# Designing a nanobody against spore-associated protein A

The target was spore-associated protein A from Streptosporangiales, possibly a single domain of it: MSLRTKIQAGLTCAVITAATVMTAANPAAATGGTCGSGYNFLKSYPLKSVFSSSIPGELSIYYNSSTGKNCAITRAKAAWDGKAQNIYVSLSDGGSPAALDPPAGSSKNYRYYAGPVYKYLKGKCVYAIGYLEYGGISYSAHAYEVHCG

The starting nanobody, numbered sequentially along its chain, was: QVQLQESGGGLVMTGGSLRLSCAVSGRTFILTMVAWFRQAPGKEREFVSGMNWIFGSTYSADSVKDRFTISRDKTKNTVYLQMNSLKPEDTAVYYCAAAPFFSLGTIYRPEYYDYWGQGTQVTVSS

Co-folded model of the target and the binder:
């Protein structure tokens, strides 16, 4: 069981003070998948399947101009939180190695989000996969050769 | 787009073993599923064993699940089918197939696989 699958159990009980209440609001954002300071949103890609018209999640891509890094996160939409399974994100320049979450060979079953993952891609095109399963169906987004710059 | 090339077929005695290979090349980034199918003379293609390309989860037909094992070498983009305790009814052309989408209700259905190899003959003699 990963920290992400236990969000409701772990962090909400620790935050009681006014200053820590601001920090407590941040733990929900941190556990809800965030790239951290300096990352600006670029685009979201809906997770789709040819077997269903549902769109249970999205792949979101971000960029930090100070570091030249992209960040990617795959998130279930609110109606699928805890119902989605095997959430996954990858980020690369189209080659190997990709930044992955869960890592290669992992048996972790993420139910809310995967990532953040980071890759230095300044001056390069972004290749990213967002993926999840629901009701025995895979849903994916394949950002292929995007955000080149 | 995606190319699949099988190898490792041949003639083997009942009770013997073979290992089939499927080399996967091209735009492999788009794949979600790779599977083995087989077709005996006069029969339709049938699902043998498959692997989720992203997570490595495996699925096998009940008739082979105790004897055949699907696996992958990520460094070579190669999928293997280890076939043990072979029987004459395993005689068939074995095909590697791949798809960009996955559904548990359709993994055994050949029509949901977009990319196919040319096949490799496996013959199990008495």
């Amino acid at each position: 069981m990963s920290l992400r699958t236990k969000i409701q159990a772990g962090l909400t009980c620790a935050v009681i003070t006014a200053a820590t209440v601001m920090t407590a609001a941040n733990p929900a954002a941190a556990t809800g998948g965030t790239c951290g300071s300096g990352y600006n949103f670029l685009k979201s890609y809906p997770l789709k399947s040819v077997f269903s018209s549902s769109i249970p999640g999205e792949l979101s891509i971000y960029y930090n101009s100070s570091t030249g890094k992209n960040c990617a996160i795959t998130r279930a939409k609110a109606a699928w939180d805890g119902k989605a399974q095997n959430i996954y994100v990858s980020l690369s320049d189209g080659g190997s190695p990709a930044a992955l979450d869960p890592p290669a060979g992992s048996s972790k079953n993420y139910r809310y989000y995967a990532g953040p993952v980071y890759k230095y891609l300044k001056g390069k095109c972004v290749y990213a996969i967002g993926y999840l399963e629901y009701g025995g169906i895979s849903y994916s987004a394949h950002a292929y050769e995007v955000h080149c710059g | 787009q995606v190319q699949l090339q099988e190898s490792g077929g041949g003639l083997v005695m009942t009770g013997g073993s073979l290992r089939l290979s499927c080399a996967v090349s091209g735009r492999t980034f788009i794949l979600t599923m790779v599977a083995w199918f087989r077709q005996a003379p006069g029969k339709e293609r049938e699902f043998v064993s498959g692997m989720n390309w992203i997570f490595g989860s495996t699925y096998s037909a009940d008739s082979v699940k105790d004897r055949f094992t699907i696996s992958r070498d990520k460094t070579k983009n190669t999928v293997y089918l280890q076939m043990n305790s072979l029987k004459p009814e395993d005689t068939a052309v074995y095909y590697c197939a791949a798809a960009p989408f996955f559904s548990l209700g359709t993994i055994y259905r050949p029509e949901y696989y977009d990319y196919w190899g040319q096949g490799t003959q496996v013959t199990v003699s008495s």

Nothing here was tested at the bench; every structure and every effect on binding came from a model.

## CDR2 and the target's Tyr131

We began with Ile54Val, in the binder's CDR2. In silico, this mutant's affinity declined relative to the parent, meaning the best design so far. Ile54 had rested against the target's Tyr88 and Tyr131, whereas with valine the model could not place the binder reliably. Valine is just one carbon shorter, so that extra reach may have mattered for meeting the rings.

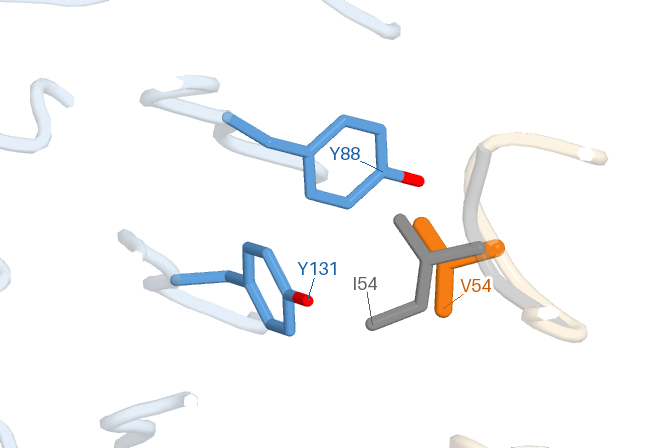
Ile54Val near the target's Tyr88 and Tyr131, with the mutant laid onto the parent's pose; in close-ups, the old side chain is gray, the new one orange and the target's residues blue. In every panel, a dashed line is a polar contact in that particular model; the description keeps to bonds found in a majority of the models.

The nearby change Asn52Met was predicted to lose affinity for the target. The binder's Asn52 had made a hydrogen bond to the target's Tyr131, and the mutant had no dependable pose. Methionine is longer and lacks the amide, so it was probably a poor substitute for a compact polar partner.

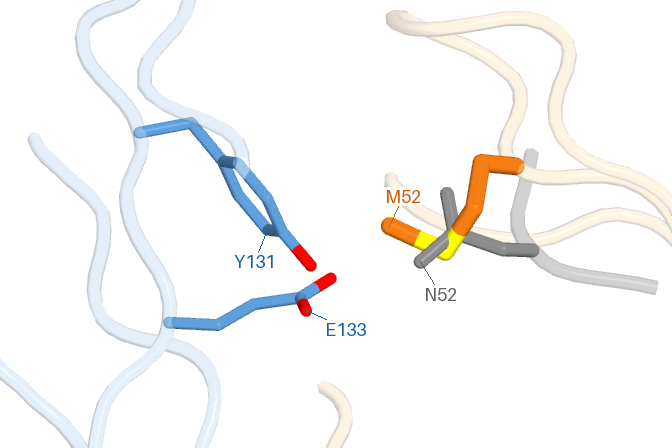
Asn52Met, shown with the target's Tyr131 and Glu133.

## Side chains across the CDR loops

With Phe29His, in CDR1, the modelled binder held the target about as firmly as before. Phenylalanine had lain against the target's Tyr127, Ile129 and Tyr144. Histidine kept only Tyr144 of these, but the mutant showed a backbone hydrogen bond to the target's His142. Perhaps the gain offset the loss. We stayed with the parent, as we did after every tie.

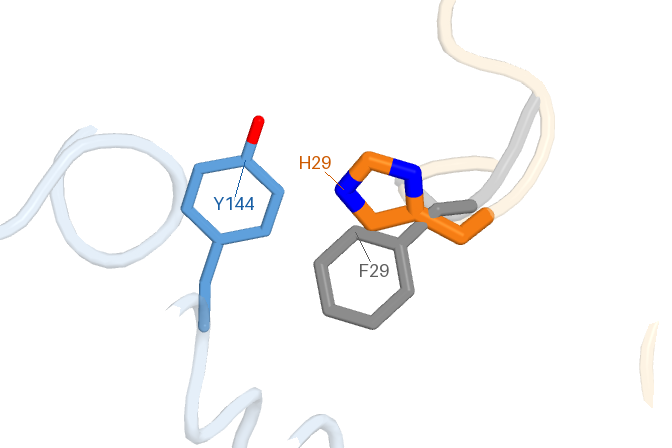
Phe29His beside the target's Tyr144, with the parent laid onto the mutant's pose.

In CDR3, the computed affinity of the Phe101Tyr mutant came out roughly even with the parent's. The original ring touched the target's Ser49 and Val50, and tyrosine kept those contacts while also reaching Phe51. There seemed to be room for the hydroxyl, but little reward for it.

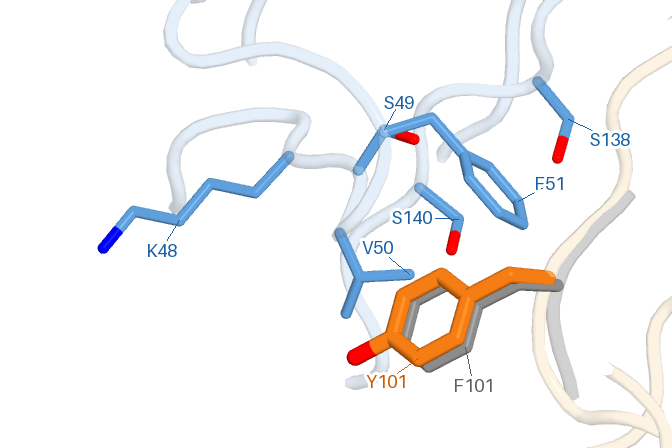
Phe101Tyr beside the target's Ser49, Val50 and Phe51.

Against the target, the Leu104Met form was predicted to perform on a par with the parent. Both versions of this CDR3 residue sat against the target's Gly136 and hydrogen-bonded to it, backbone to backbone. Such a bond uses no side-chain atoms, which may be why one hydrophobic residue could stand in for another.

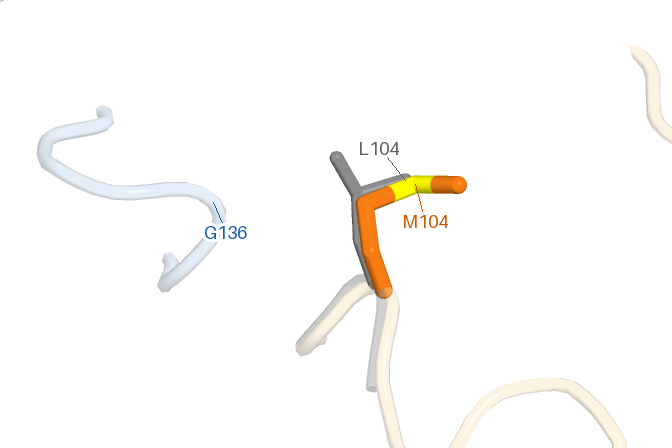
Leu104Met next to the target's Gly136.

Back in CDR2, if Ile54Ala was made, the binder was expected to bind worse. Isoleucine's contacts with the target's Tyr88 and Tyr131 again gave way to an uncertain placement. Valine and alanine both shortened the side chain, suggesting that those tyrosines needed a nonpolar partner of sufficient size.

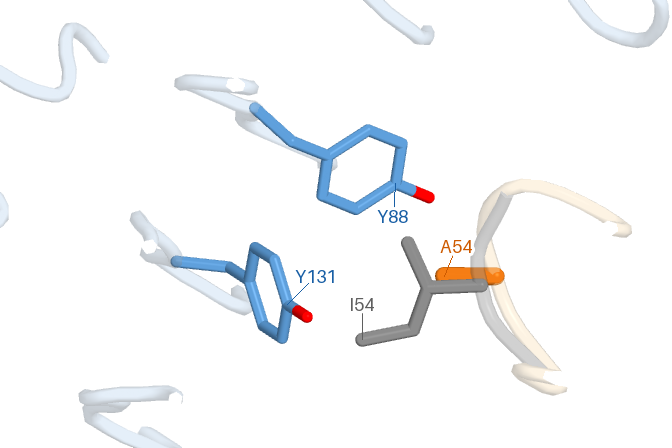
Ile54Ala near the target's Tyr88 and Tyr131, with the mutant laid onto the parent's pose.

Then came Tyr112His, in CDR3, and in silico the mutant's affinity improved over the parent's. Tyrosine had leaned on the target's Phe51, and histidine did the same. A smaller ring may have fitted more comfortably, but the contacts themselves did not explain the gain. This mutant became the parent.

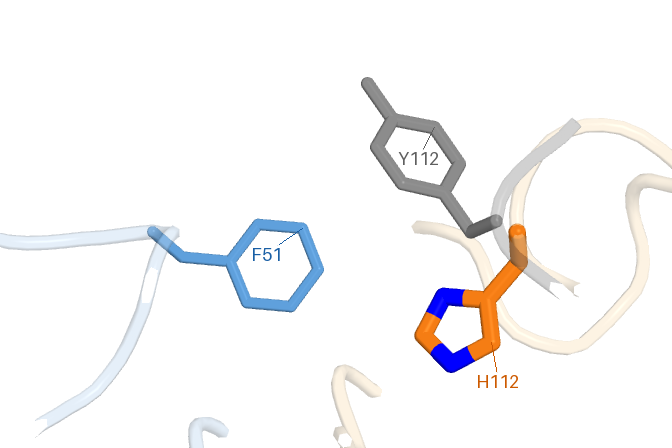
Tyr112His beside the target's Phe51.

The mutant combining Ile30Tyr, Phe55Asn and Phe101Tyr was predicted to lose affinity. In CDR1, Ile30 had only grazed the target's His142, while Tyr30 settled against it with a backbone hydrogen bond. In CDR2, Phe55 had covered the target's Asn86, Tyr88 and Tyr131, and asparagine traded these for a hydrogen bond to Glu133. The binder's position 101 kept its contacts with the target's Val50 and Phe51, and the overall pose shifted.

Losing nonpolar contact at position 55 was a plausible cost. Phe101Tyr had been neutral alone, but the other changes could not be separated.

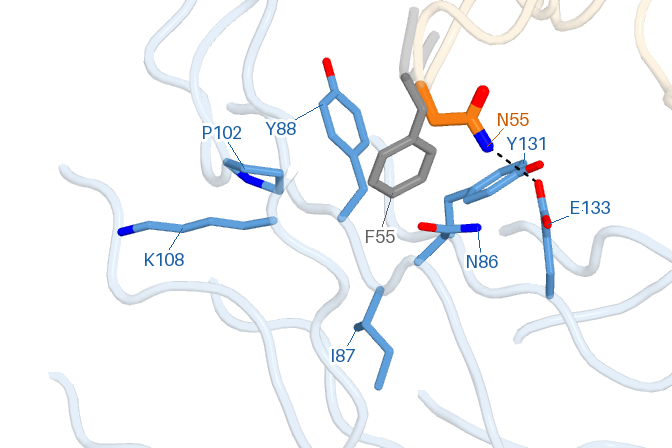
Phe55Asn among the target's Asn86, Tyr88, Tyr131 and Glu133.

With Phe29Leu, Thr32Glu and Ser103His together, the modelled binder held the target far less firmly. In the parent, Phe29 spread across the target's Tyr127, Ala128, Ile129, His142 and Tyr144, with a backbone hydrogen bond to His142. Its CDR1 neighbor Thr32 brushed the target's Tyr131 and Ser138, and Ser103 in CDR3 touched the target's Phe51. The mutant could not be placed with confidence. Removing a ring, adding a charge or enlarging a small residue could each have been responsible.

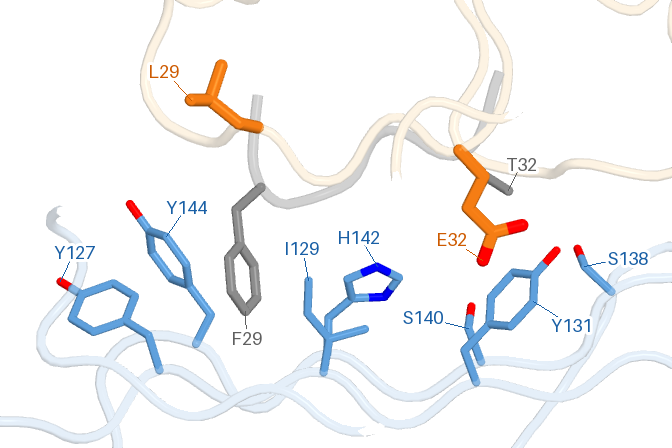
Phe29Leu and Thr32Glu near the target's Tyr127, Ile129, Tyr131, Ser138 and Tyr144, with the mutant laid onto the parent's pose.

## CDR1 at His142 and Tyr144, and CDR3 at Ser138

The computed affinity of the Ile30Phe mutant came out ahead of the parent's. Where isoleucine had hardly reached the target's His142, phenylalanine lay against both His142 and Tyr144. A broad, flat side chain is well suited to other rings, and it probably turned a glancing contact into a useful one. We carried Phe30 forward alongside His112.

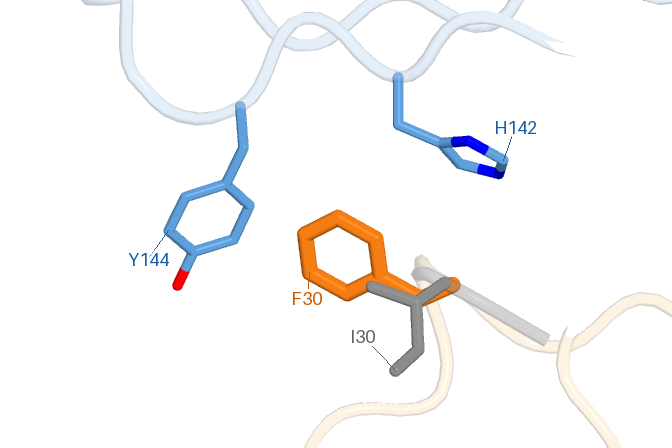
Ile30Phe beside the target's His142 and Tyr144.

The form carrying Phe29Val, Phe30Tyr and Phe102Leu was predicted to perform far worse than this new parent. The binder's Phe29 had covered the target's Tyr127 to Ile129 and His142 to Tyr144, with Phe30 also on His142 and Tyr144. In CDR3, Phe102 had rested on the target's Glu133 and Ser138, with backbone hydrogen bonding to Ser138. No reliable pose emerged for the mutant. Aromatic rings had been removed from separate patches at once, so the blame could not be assigned to one change.

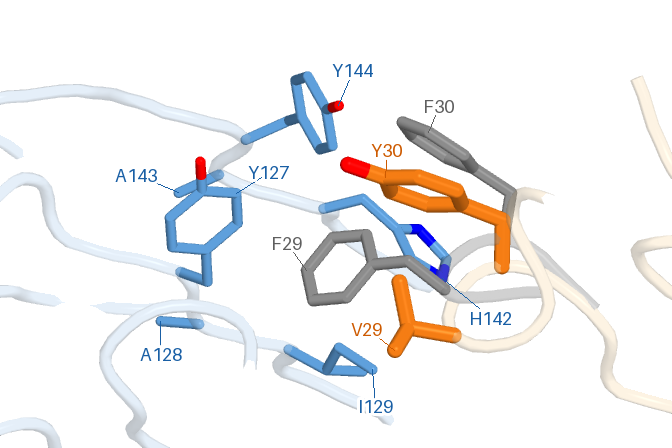
Phe29Val and Phe30Tyr near the target's Tyr127, Ile129, His142 and Tyr144, with the mutant laid onto the parent's pose.

If Arg27Ser was made, in CDR1, the binder was expected to bind about equally well. Arginine had only skimmed the target's Tyr144, and serine made no lasting contact. Apparently neither the long side chain nor its charge had contributed much.

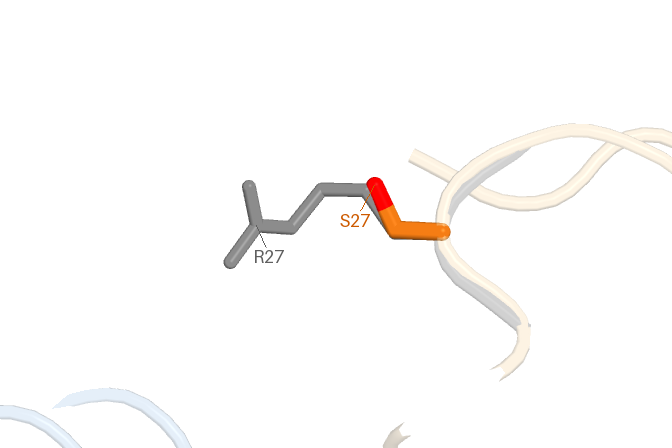
Arg27Ser, with the parent laid onto the mutant's pose and no target residue close enough to draw.

For Phe102Val on its own, affinity in silico declined sharply relative to the parent. Phe102 had supplied contacts with the target's Glu133 and Ser138, plus the backbone hydrogen bonding to Ser138, and the valine mutant had no trustworthy pose. Valine can make the same backbone bonds in principle, so I took this as a sign that the ring mattered, either for its own packing or for holding the loop in place.

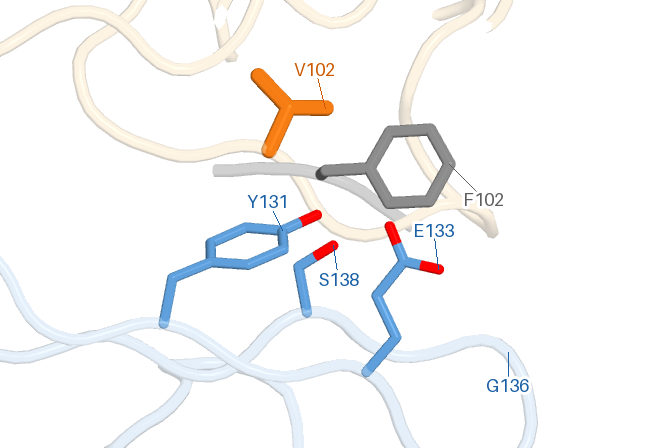
Phe102Val among the target's Tyr131, Glu133, Gly136 and Ser138.

The Arg27Trp mutant was predicted to lose a great deal of affinity. The binder's arginine had made just that faint contact with the target's Tyr144, yet with tryptophan the placement became uncertain. Since serine had been tolerated, losing arginine was an unlikely cause. The bulky, rigid indole may instead have crowded the interface or disturbed CDR1.

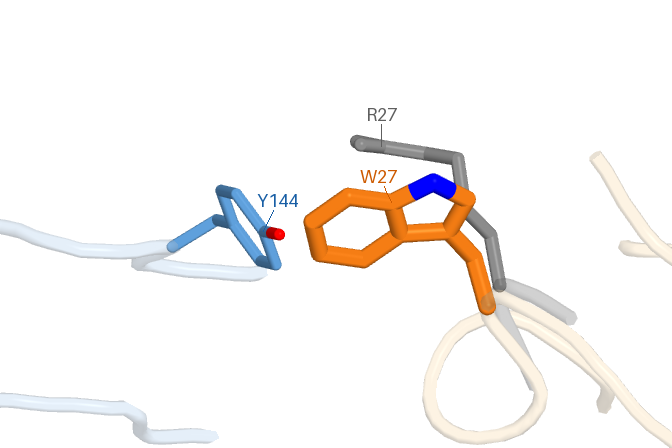
Arg27Trp near the target's Tyr144, with the mutant laid onto the parent's pose.

With Phe30Val, the modelled binder held the target less firmly. Phenylalanine's packing against the target's His142 and Tyr144 dwindled to a light touch on His142, much as with the original isoleucine. Elsewhere, the binder's Phe101 lost contact with the target's Phe51, so a change in CDR1 appeared to be felt in CDR3 too.

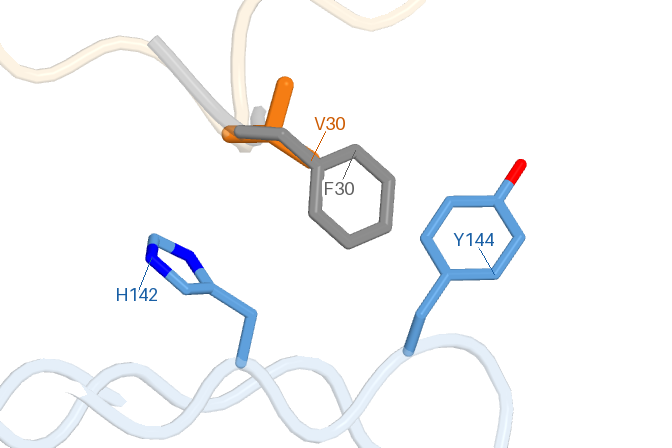
Phe30Val beside the target's His142 and Tyr144.

The computed affinity of the Phe30Ser mutant came out far behind the parent's. The ring that had met the target's His142 and Tyr144 was gone, and the model found no convincing pose. Among the single changes here, phenylalanine beat isoleucine and valine, and small, polar serine fared worst. That pattern suggested a need for a broad nonpolar surface.

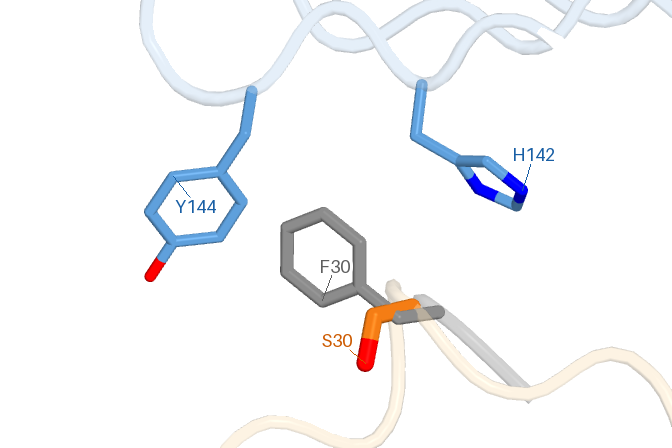
Phe30Ser, shown with the target's His142 and Tyr144.

## The loops around Asn86, Phe51 and Tyr144

Against the target, the form with Phe55Val, Phe101Tyr and Ile107Leu was predicted to perform far better than the parent. The binder's Phe55 had been touching the target's Asn86, Tyr88 and Pro102, while valine kept Asn86 and met Tyr131. Tyr101 retained the contacts with the target's Val50 and Phe51, and position 107, in CDR3, had no persistent target contact before or after. The binder's unchanged Phe102 gained a contact with the target's Ile137.

A compact residue at position 55 that stayed nonpolar, unlike the earlier asparagine, may have let the loops seat better. However, neither Phe55Val nor Ile107Leu was tried alone, and Phe101Tyr had been neutral in an earlier parent. The credit belonged to the combination, and all three changes were carried forward.

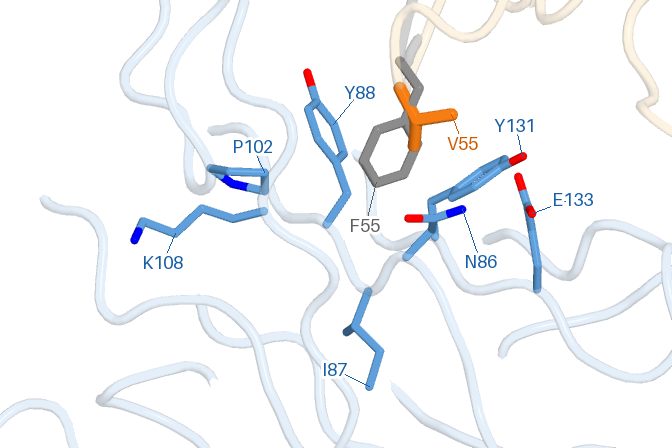
Phe55Val among the target's Asn86, Tyr88, Pro102 and Tyr131.

If Phe29Tyr, Phe30Val and Ser103Arg were made together, the binder was expected to bind far worse. Phe29's spread over the target's Tyr127, Ala128, Ile129, His142 and Tyr144 narrowed, with tyrosine, to packing on Tyr144 and a backbone hydrogen bond to His142. Val30 scarcely touched His142 and gave up Tyr144. In CDR3, Arg103 met the target's Phe51 as serine had, the binder's His112 lost Phe51, and its Phe102 gained the target's Gly136. Phe30Val had already been costly alone, so it probably contributed, though the other changes' shares remained unknown.

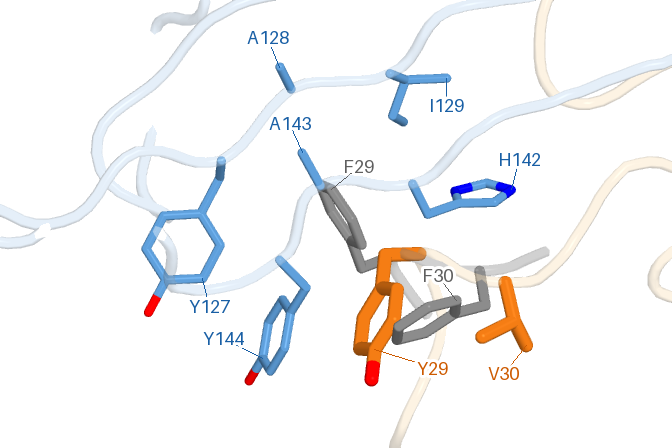
Phe29Tyr and Phe30Val beside the target's Tyr127, Ile129, His142 and Tyr144.

## The interface as a whole

The best design overall carried Ile30Phe, Phe55Val, Phe101Tyr, Ile107Leu and Tyr112His. It was predicted to bind far better than the starting nanobody, with a confidently modelled interface.

Its sequence was: QVQLQESGGGLVMTGGSLRLSCAVSGRTFFLTMVAWFRQAPGKEREFVSGMNWIVGSTYSADSVKDRFTISRDKTKNTVYLQMNSLKPEDTAVYYCAAAPYFSLGTLYRPEHYDYWGQGTQVTVSS

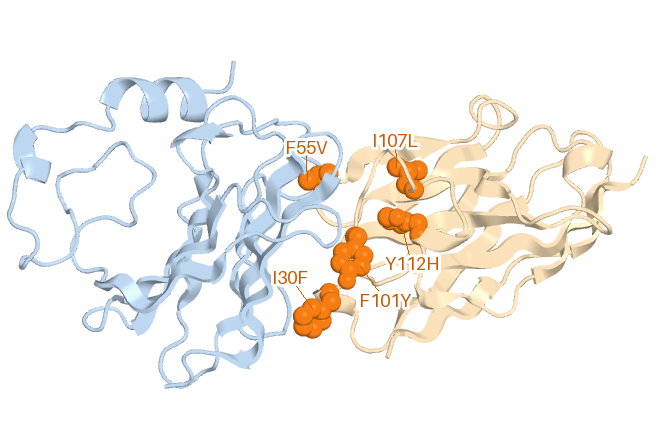
The whole final complex, with the target pale blue, the binder pale orange and the side chains that differ from the start as orange spheres.

So what did this target want? In CDR1, the predictions favored phenylalanine at position 30, against the target's His142 and Tyr144. Beside it, Phe29 reached across to the target's Tyr127 and Ile129, although histidine was tolerated early on. In CDR2, around the target's Tyr131, they favored the hydrogen-bonding Asn52, the full length of Ile54 and, as part of a combination, a compact nonpolar Val55.

In CDR3, they favored the ring of Phe102 at the target's Glu133, Ile137 and Ser138, with backbone bonding to Ser138 and, from leucine or methionine at 104, to Gly136. Around the target's Phe51, either phenylalanine or tyrosine served at binder position 101, Ser103 stayed in place, and histidine was preferred to tyrosine at 112.

The predictions argued against shrinking the binder's Phe30, Ile54 or Phe102, replacing Asn52 with methionine, or putting tryptophan at position 27. Aromatic bulk was favored where the target offered it a surface to lie against, and could not simply be added anywhere along the edge.